# Design review of a nanobody against an EthD family reductase

The target is an EthD family reductase from Nitriliruptoria, possibly a single domain of it: MKGRAEPPKNGASVAKLVVLYTKPEDIEGFDEYYRQTHMPLARRIAGARWSLTRITGTPRGGEAPYFLMAQASFDSDEVMQSALMSPEMRETGKDAAQMVQRFGNQATMLLGSDLQ

The starting binder is a nanobody (VHH) of 125 residues: QVQLQESGGGTVQPGGSLKLSCSAAPELTAFIFGMGWFRQAPGQEREFVAGIRAFDGSTYYADSVKGRFTISRDNAMNAVYLQMNSVKAEDTAVYYCAASPLYGIVISEEDYDYWGQGTQVTVSS

In silico complex, binder last:
């Protein structure tokens, strides 16, 4: 072992940007657009570490209220606030709005921080 | 591609009051972090009037309307309002609602990506 693991991030919580999308009628078209057009824009956002989750259902059964969760993690709230003010976020947000209009679904954008 | 709908325009006497409203389609509100009002009088350039930032509700105003106009919003940022008090002849203009995906302070026309069609306010003596 080459010494101690990197010290934990004390006093700073990872900040989260979460986007929840409802199910589009054209799933294949939405998935292709999201992968080929939307995510390349989103990956330009400095400091964002993206995780994408297909929502597959609920434990009780029935249709889930969401279809896709896109989650960006940032090292701190300050980093996330800077990213939210960036031209890359502006461009990504514009694309998201026209994407959901085109595919007839909806998005909910949430801000959060990890609990310690 | 996104719809903003203004309402509330009309004729008002000098010194009177008028309230403008603007609503955004629900699909848009997830991606809008600021909304504001611009105005354009005949023969003039379109100018910033007032803006509000969704995150913390911070407001900012053009010097010409400070103390007379108040911008406000609902909690979900589905709608913004412009309360116009102590109106003057110089306030006669077409008023445009505008929305921005930028998270910061936005007072320049170029920082707004979505625009309503405008509503006429006429201050008649």
């Amino acid at each position: 072992m080459k010494g101690r693991a990197e010290p934990p991030k004390n006093g700073a919580s990872v900040a989260k940007l979460v986007v929840l999308y409802t199910k589009p009628e054209d799933i294949e078209g939405f998935d292709e657009y999201y992968r080929q057009t939307h995510m390349p824009l989103a990956r330009r956002i400095a400091g964002a570490r993206w995780s994408l989750t297909r929502i597959t259902g609920t434990p009780r059964g029935g249709e889930a209220p969401y279809f896709l969760m896109a989650q960006a993690s940032f090292d701190s709230d300050e980093v996330m606030q800077s990213a939210l003010m960036s031209p890359e976020m502006r461009e990504t947000g514009k694309d998201a709005a026209q994407m959901v209009q085109r595919f007839g679904n909806q998005a909910t954008m949430l801000l959060g921080s990890d609990l310690q | 591609q996104v719809q903003l709908q203004e309402s509330g325009g009309g004729t008002v006497q000098p010194g009177g009051s008028l309230k403008l409203s603007c609503s955004a389609a629900p699909e848009l509100t997830a991606f809008i972090f600021g909304m504001g009002w611009f105005r354009q009088a005949p023969g003039q350039e379109r100018e910033f009037v007032a803006g509000i930032r969704a995150f913390d509700g911070s407001t900012y105003y053009a010097d010409s309307v400070k103390g007379r106009f108040t911008i406000s919003r609902d909690n979900a940022m589905n709608a913004v309002y412009l309360q116009m008090n102590s109106v003057k002849a110089e306030d006669t203009a077409v008023y445009y609602c505008a929305a921005s995906p930028l998270y910061g302070i936005v007072i320049s026309e170029e920082d707004y990506d979505y625009w309503g069609q405008g509503t006429q306010v006429t201050v008649s003596s």

The site spans helices and strands. The target's helices offer nonpolar Leu84 and Met85, polar Gln81, positively charged Arg90 and Lys94, and small Gly93, Ala96 and Ala97. Strand residues Ala107, Met109 and Leu111 add more nonpolar surface. The starting binder meets the small residues and the strand mainly with CDR1, while CDR3 covers the charges and the patch around Met85.

Numbering is sequential along each chain, not by an antibody scheme. All structures here are computed, so every effect on binding is a prediction rather than a measurement. Each mutant is made from and compared with the baseline, the best design so far.

1. Phe33Tyr adds a hydroxyl to a CDR1 ring that rests against the target's Met109. The mutant is predicted to bind far more weakly. No reliable bound structure emerges, but the nonpolar surroundings may leave a hydroxyl without room or a partner.

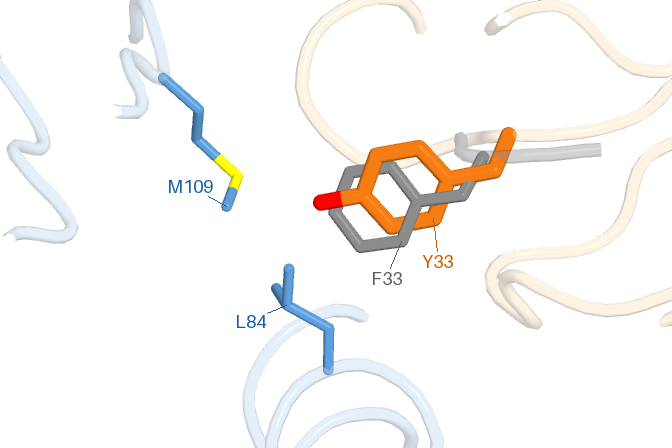
Phe33Tyr beside target Leu84 and Met109, with the old side chain in gray, the new one in orange and target residues in blue. Dashes in these pictures mark polar contacts in a single prediction; the discussion ignores those that don't recur across predictions.

2. Ala30Ser + Tyr114Leu changes a CDR1 alanine lying against target Ala107 and a CDR3 tyrosine that grazes target Lys94 and Ala97. The pair is expected to reduce affinity. The binder's placement becomes uncertain, and either the added polarity or the lost ring could be responsible.

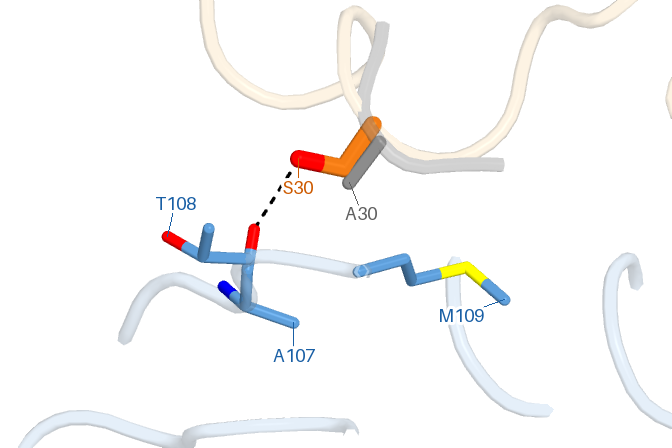
Ala30Ser with target Ala107, Thr108 and Met109.

3. Asp111Arg reverses the charge of a CDR3 residue that forms a salt bridge with target Arg90. The swap is predicted to be harmless, though no gain, and is not kept. The new arginine sits near Arg90 despite their like charges, which suggests that this salt bridge contributes little.

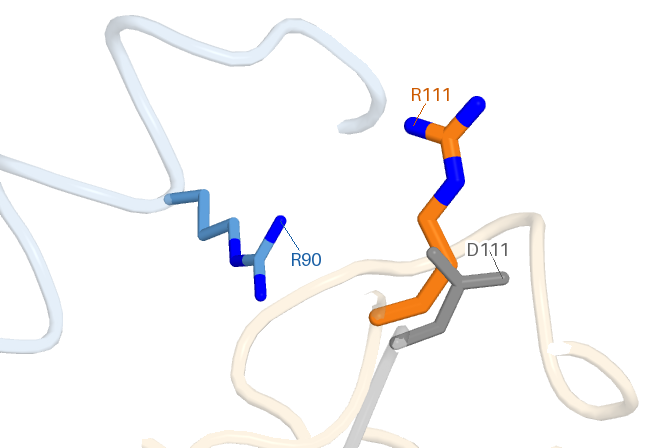
Asp111Arg with target Arg90.

4. Pro101Tyr + Gly104Trp puts large rings into CDR3, where the proline contacts target Arg90 and Lys94 and the glycine just reaches target Met85. The modelled interaction gets weaker. There is no dependable pose to inspect; crowding or lost glycine flexibility is plausible, but neither swap can be singled out.

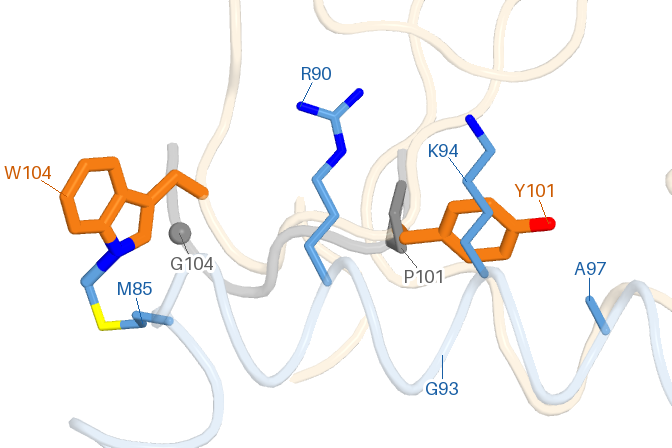
Pro101Tyr + Gly104Trp with target Met85, Arg90, Gly93, Lys94 and Ala97.

5. Phe33Val replaces the CDR1 ring on target Met109 with a smaller, branched side chain. This mutant is predicted to bind worse, and its position on the target is unresolved. Together with the tyrosine result, this suggests that the position needs both the reach and the nonpolar character of phenylalanine.

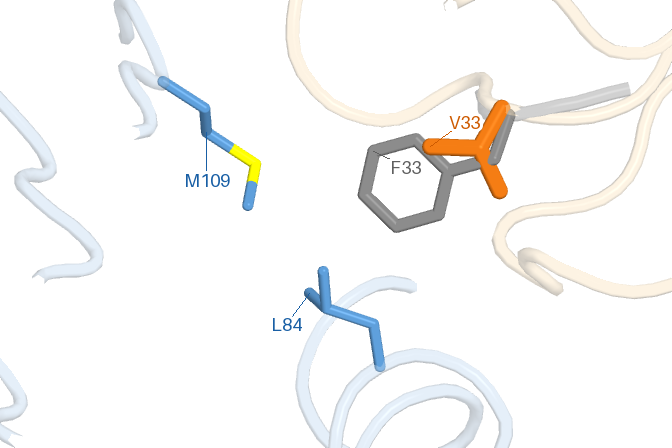
Phe33Val with target Leu84 and Met109.

6. Leu102Lys places a positive charge where a CDR3 leucine leans on target Arg90. Predicted binding is about the same, and the baseline stays. The lysine only brushes Arg90, so the leucine's packing is probably dispensable.

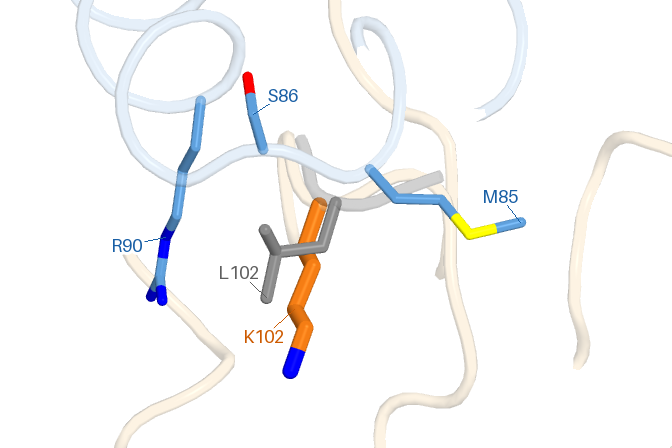
Leu102Lys with target Met85, Ser86 and Arg90.

7. Tyr103Lys + Asp111Thr replaces a CDR3 tyrosine that hydrogen-bonds to target Gln81 and lies against Gln81, Leu84 and Met85, along with the aspartate paired with target Arg90. The combination is predicted to be very harmful and yields no trustworthy pose. Since position 111 tolerates arginine, the lost tyrosine is the likelier cause, although that swap is not tested alone.

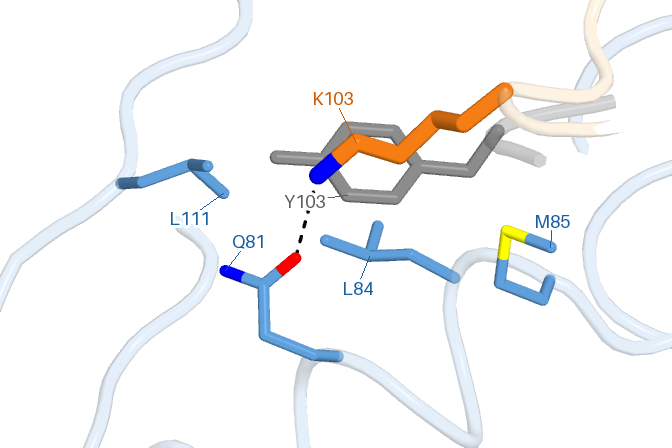
Tyr103Lys with target Gln81, Leu84, Met85 and Leu111.

8. Ile105Pro alters a CDR3 residue that has no lasting contact with the target. The mutant is predicted to bind more tightly and becomes the baseline. The proline makes no lasting contact either, and the salt bridge from binder Asp111 to target Arg90 disappears, so contacts do not explain the gain. Proline may hold the loop in a favorable shape.

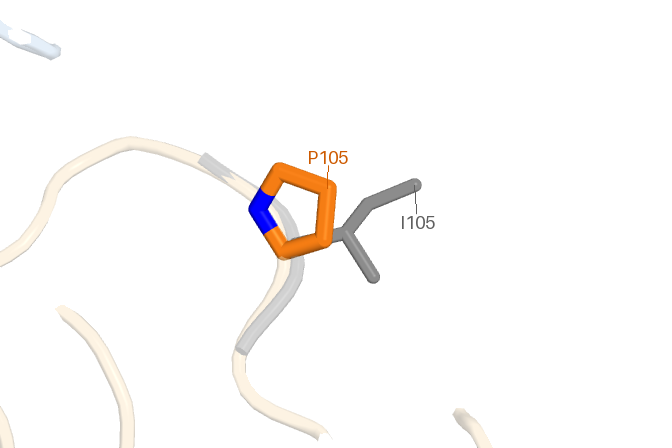
Ile105Pro, with no target residue near enough to draw.

9. Phe31Gln substitutes a polar amide for the CDR1 ring nestled among target Ala96, Ala97, Ala107 and Met109. The modelled interaction gets much weaker. No clear binding arrangement remains, probably because glutamine is a poor match for this nonpolar patch between helix and strand.

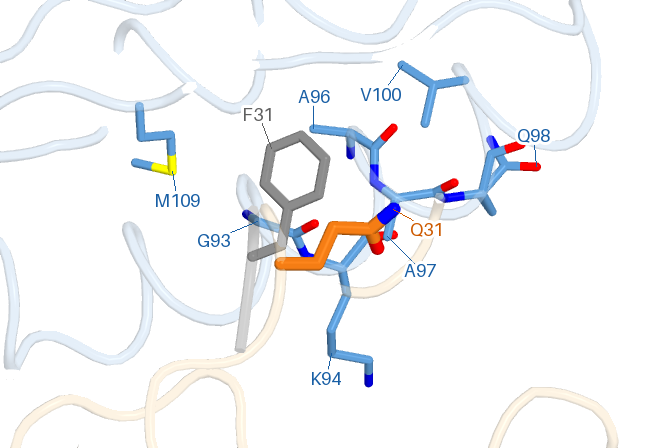
Phe31Gln laid onto the baseline's pose, with target residues including Ala96, Ala97, Val100 and Met109.

10. Tyr112Trp enlarges a CDR3 ring that lightly touches target Arg90. The swap is expected to reduce affinity. Tryptophan touches Arg90 just as lightly, while binder Phe33 gains contact with target Leu84 and binder Asp111 regains its salt bridge. These contacts do not account for the decline.

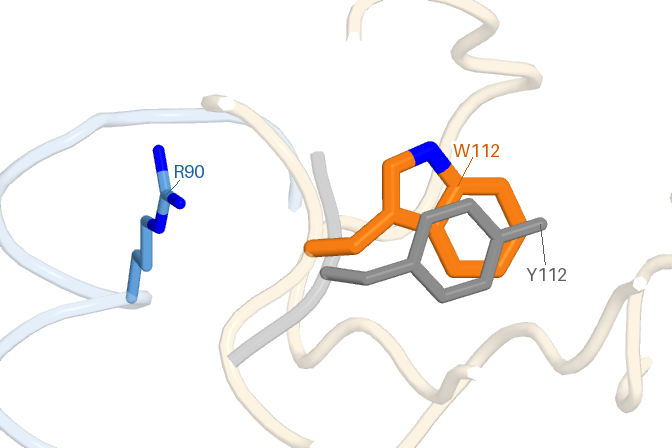
Tyr112Trp with target Arg90.

11. Ala30Leu adds bulk to a CDR1 residue that, in this baseline, skims target Ala107, Thr108 and Met109. The mutant is predicted to bind far worse. It cannot be placed with confidence, but there may be too little room for leucine against the strand.

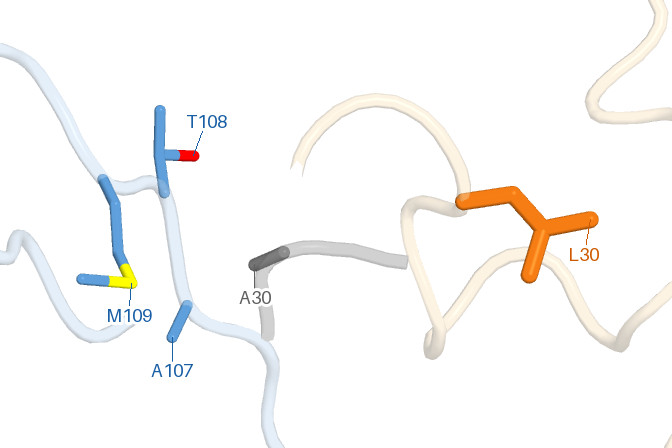
Ala30Leu laid onto the baseline's pose, with target Ala107, Thr108 and Met109.

12. Pro101Phe + Leu102Met changes CDR3 neighbors that both contact target Arg90, the proline also reaching Lys94. The pair is predicted to be helpful and joins Ile105Pro in the baseline. Phe101 lies along target Gly93, Lys94 and Ala97, Met102 grazes Arg90, and binder Asp111 gains a backbone hydrogen bond with Arg90. The loop may fit the helix better, but the credit cannot be divided between the swaps.

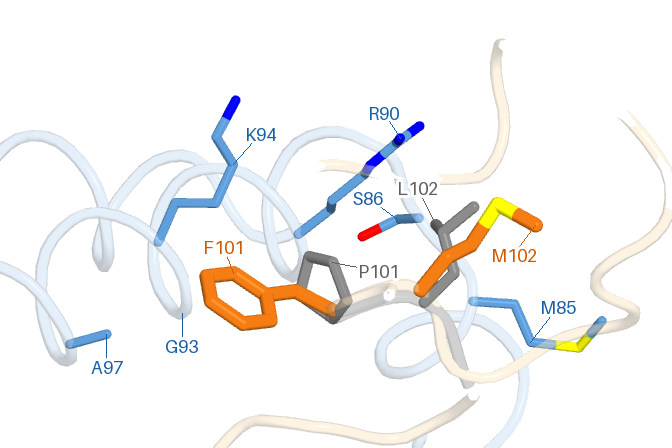
Pro101Phe + Leu102Met with target Met85, Ser86, Arg90, Gly93, Lys94 and Ala97.

13. Phe31Tyr adds a hydroxyl to the ring that now contacts target Gly93, Ala96, Ala97, Val100, Ala107 and Met109. This mutant is predicted to bind more weakly. Tyrosine keeps all these partners except Val100, while binder Ala30 settles against target Ala107 and binder Tyr103 recovers its hydrogen bond to target Gln81. The cost of burying a hydroxyl may outweigh those additions.

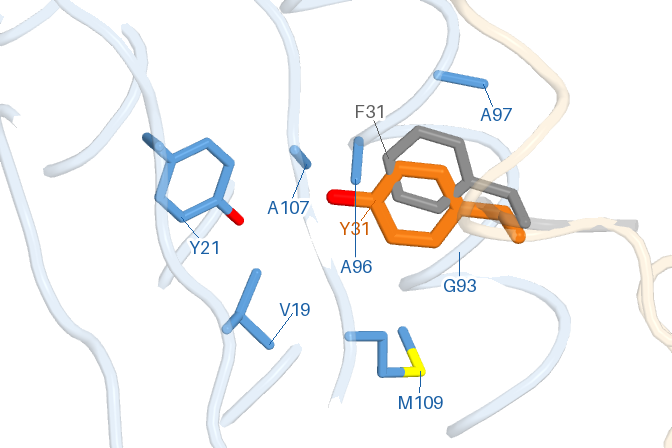
Phe31Tyr with target Val19, Tyr21, Gly93, Ala96, Ala97, Ala107 and Met109.

14. Val106Pro changes the CDR3 residue after Pro105, which likewise has no consistent target contact. The swap is expected to enhance affinity and is carried into the baseline. No new contact explains this; as at position 105, a stiffer loop may lose less freedom on binding.

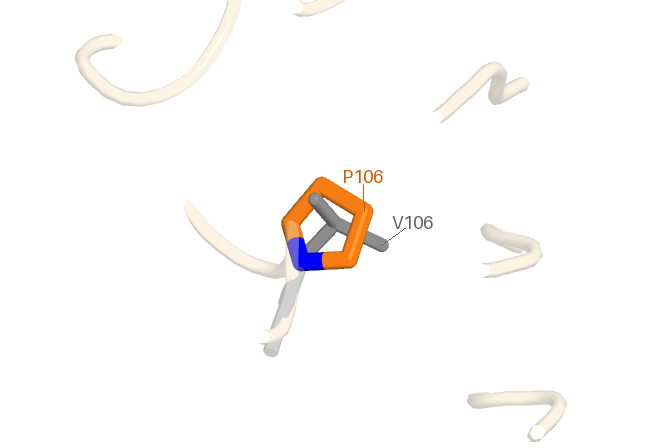
Val106Pro, with no target residue near enough to draw.

15. Phe101Gly removes the CDR3 ring that now rests on target Lys94 and Ala97. Predicted binding is essentially unchanged, and the baseline keeps Phe101. Glycine makes only glancing contact with target Arg90, and binder Phe31 loses touch with target Val100. The ring seems unnecessary here, so the gain in mutant 12 may owe more to losing Pro101 or adding Met102.

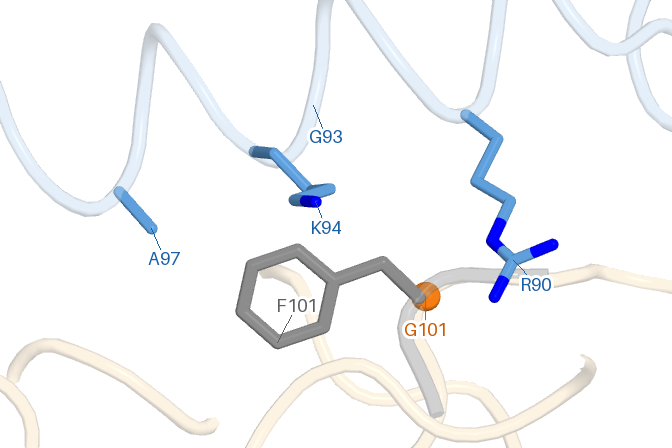
Phe101Gly with target Arg90, Gly93, Lys94 and Ala97.

16. Phe31Met puts a flexible nonpolar chain in place of the ring spanning target Gly93, Ala96, Ala97, Val100, Ala107 and Met109. The swap is predicted to be harmful. Methionine retains only Gly93, Ala96 and Ala97 and no longer reaches the strand, suggesting that shape matters here as well as nonpolar character.

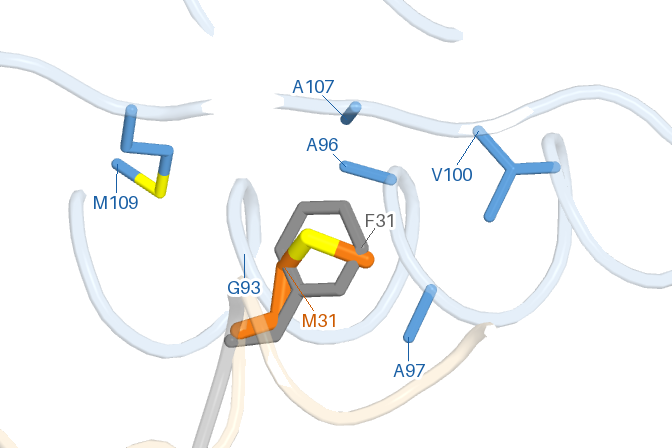
Phe31Met with target Gly93, Ala96, Ala97, Val100, Ala107 and Met109.

The best design is mutant 14, which carries Pro101Phe + Leu102Met + Ile105Pro + Val106Pro. It is predicted to bind far better than the starting nanobody, and its interface is modelled with confidence.

Its sequence is: QVQLQESGGGTVQPGGSLKLSCSAAPELTAFIFGMGWFRQAPGQEREFVAGIRAFDGSTYYADSVKGRFTISRDNAMNAVYLQMNSVKAEDTAVYYCAASFMYGPPISEEDYDYWGQGTQVTVSS

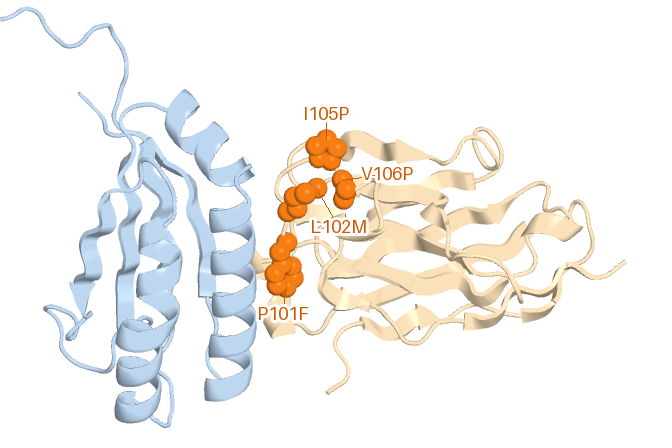
The whole final complex, with the target in pale blue, the binder in pale orange and the side chains that differ from the start as orange spheres.

Against this target, the predictions favor a closely fitted nonpolar core in CDR1. Binder Phe31 bridges helix and strand, Phe33 covers target Met109, and a small Ala30 sits against target Ala107. In CDR3, Tyr103 over target Leu84 and Met85 also looks worth keeping, though the evidence comes from a double swap.

Polar contacts surround this core. Binder Asp113 forms salt bridges with target Arg90 and Lys94, binder Glu110 and Asp111 make backbone hydrogen bonds with Arg90, and binder Gln3 and Glu27 hydrogen-bond to target Gln101. Of these binder positions only 111 is tested, and like 101 and 102 it tolerates a very different side chain.

The predictions also favor prolines at binder positions 105 and 106, probably for their effect on loop shape. They disfavor polar or smaller replacements for Phe31 and Phe33, even tyrosine, as well as leucine's bulk at position 30 and tryptophan at 112.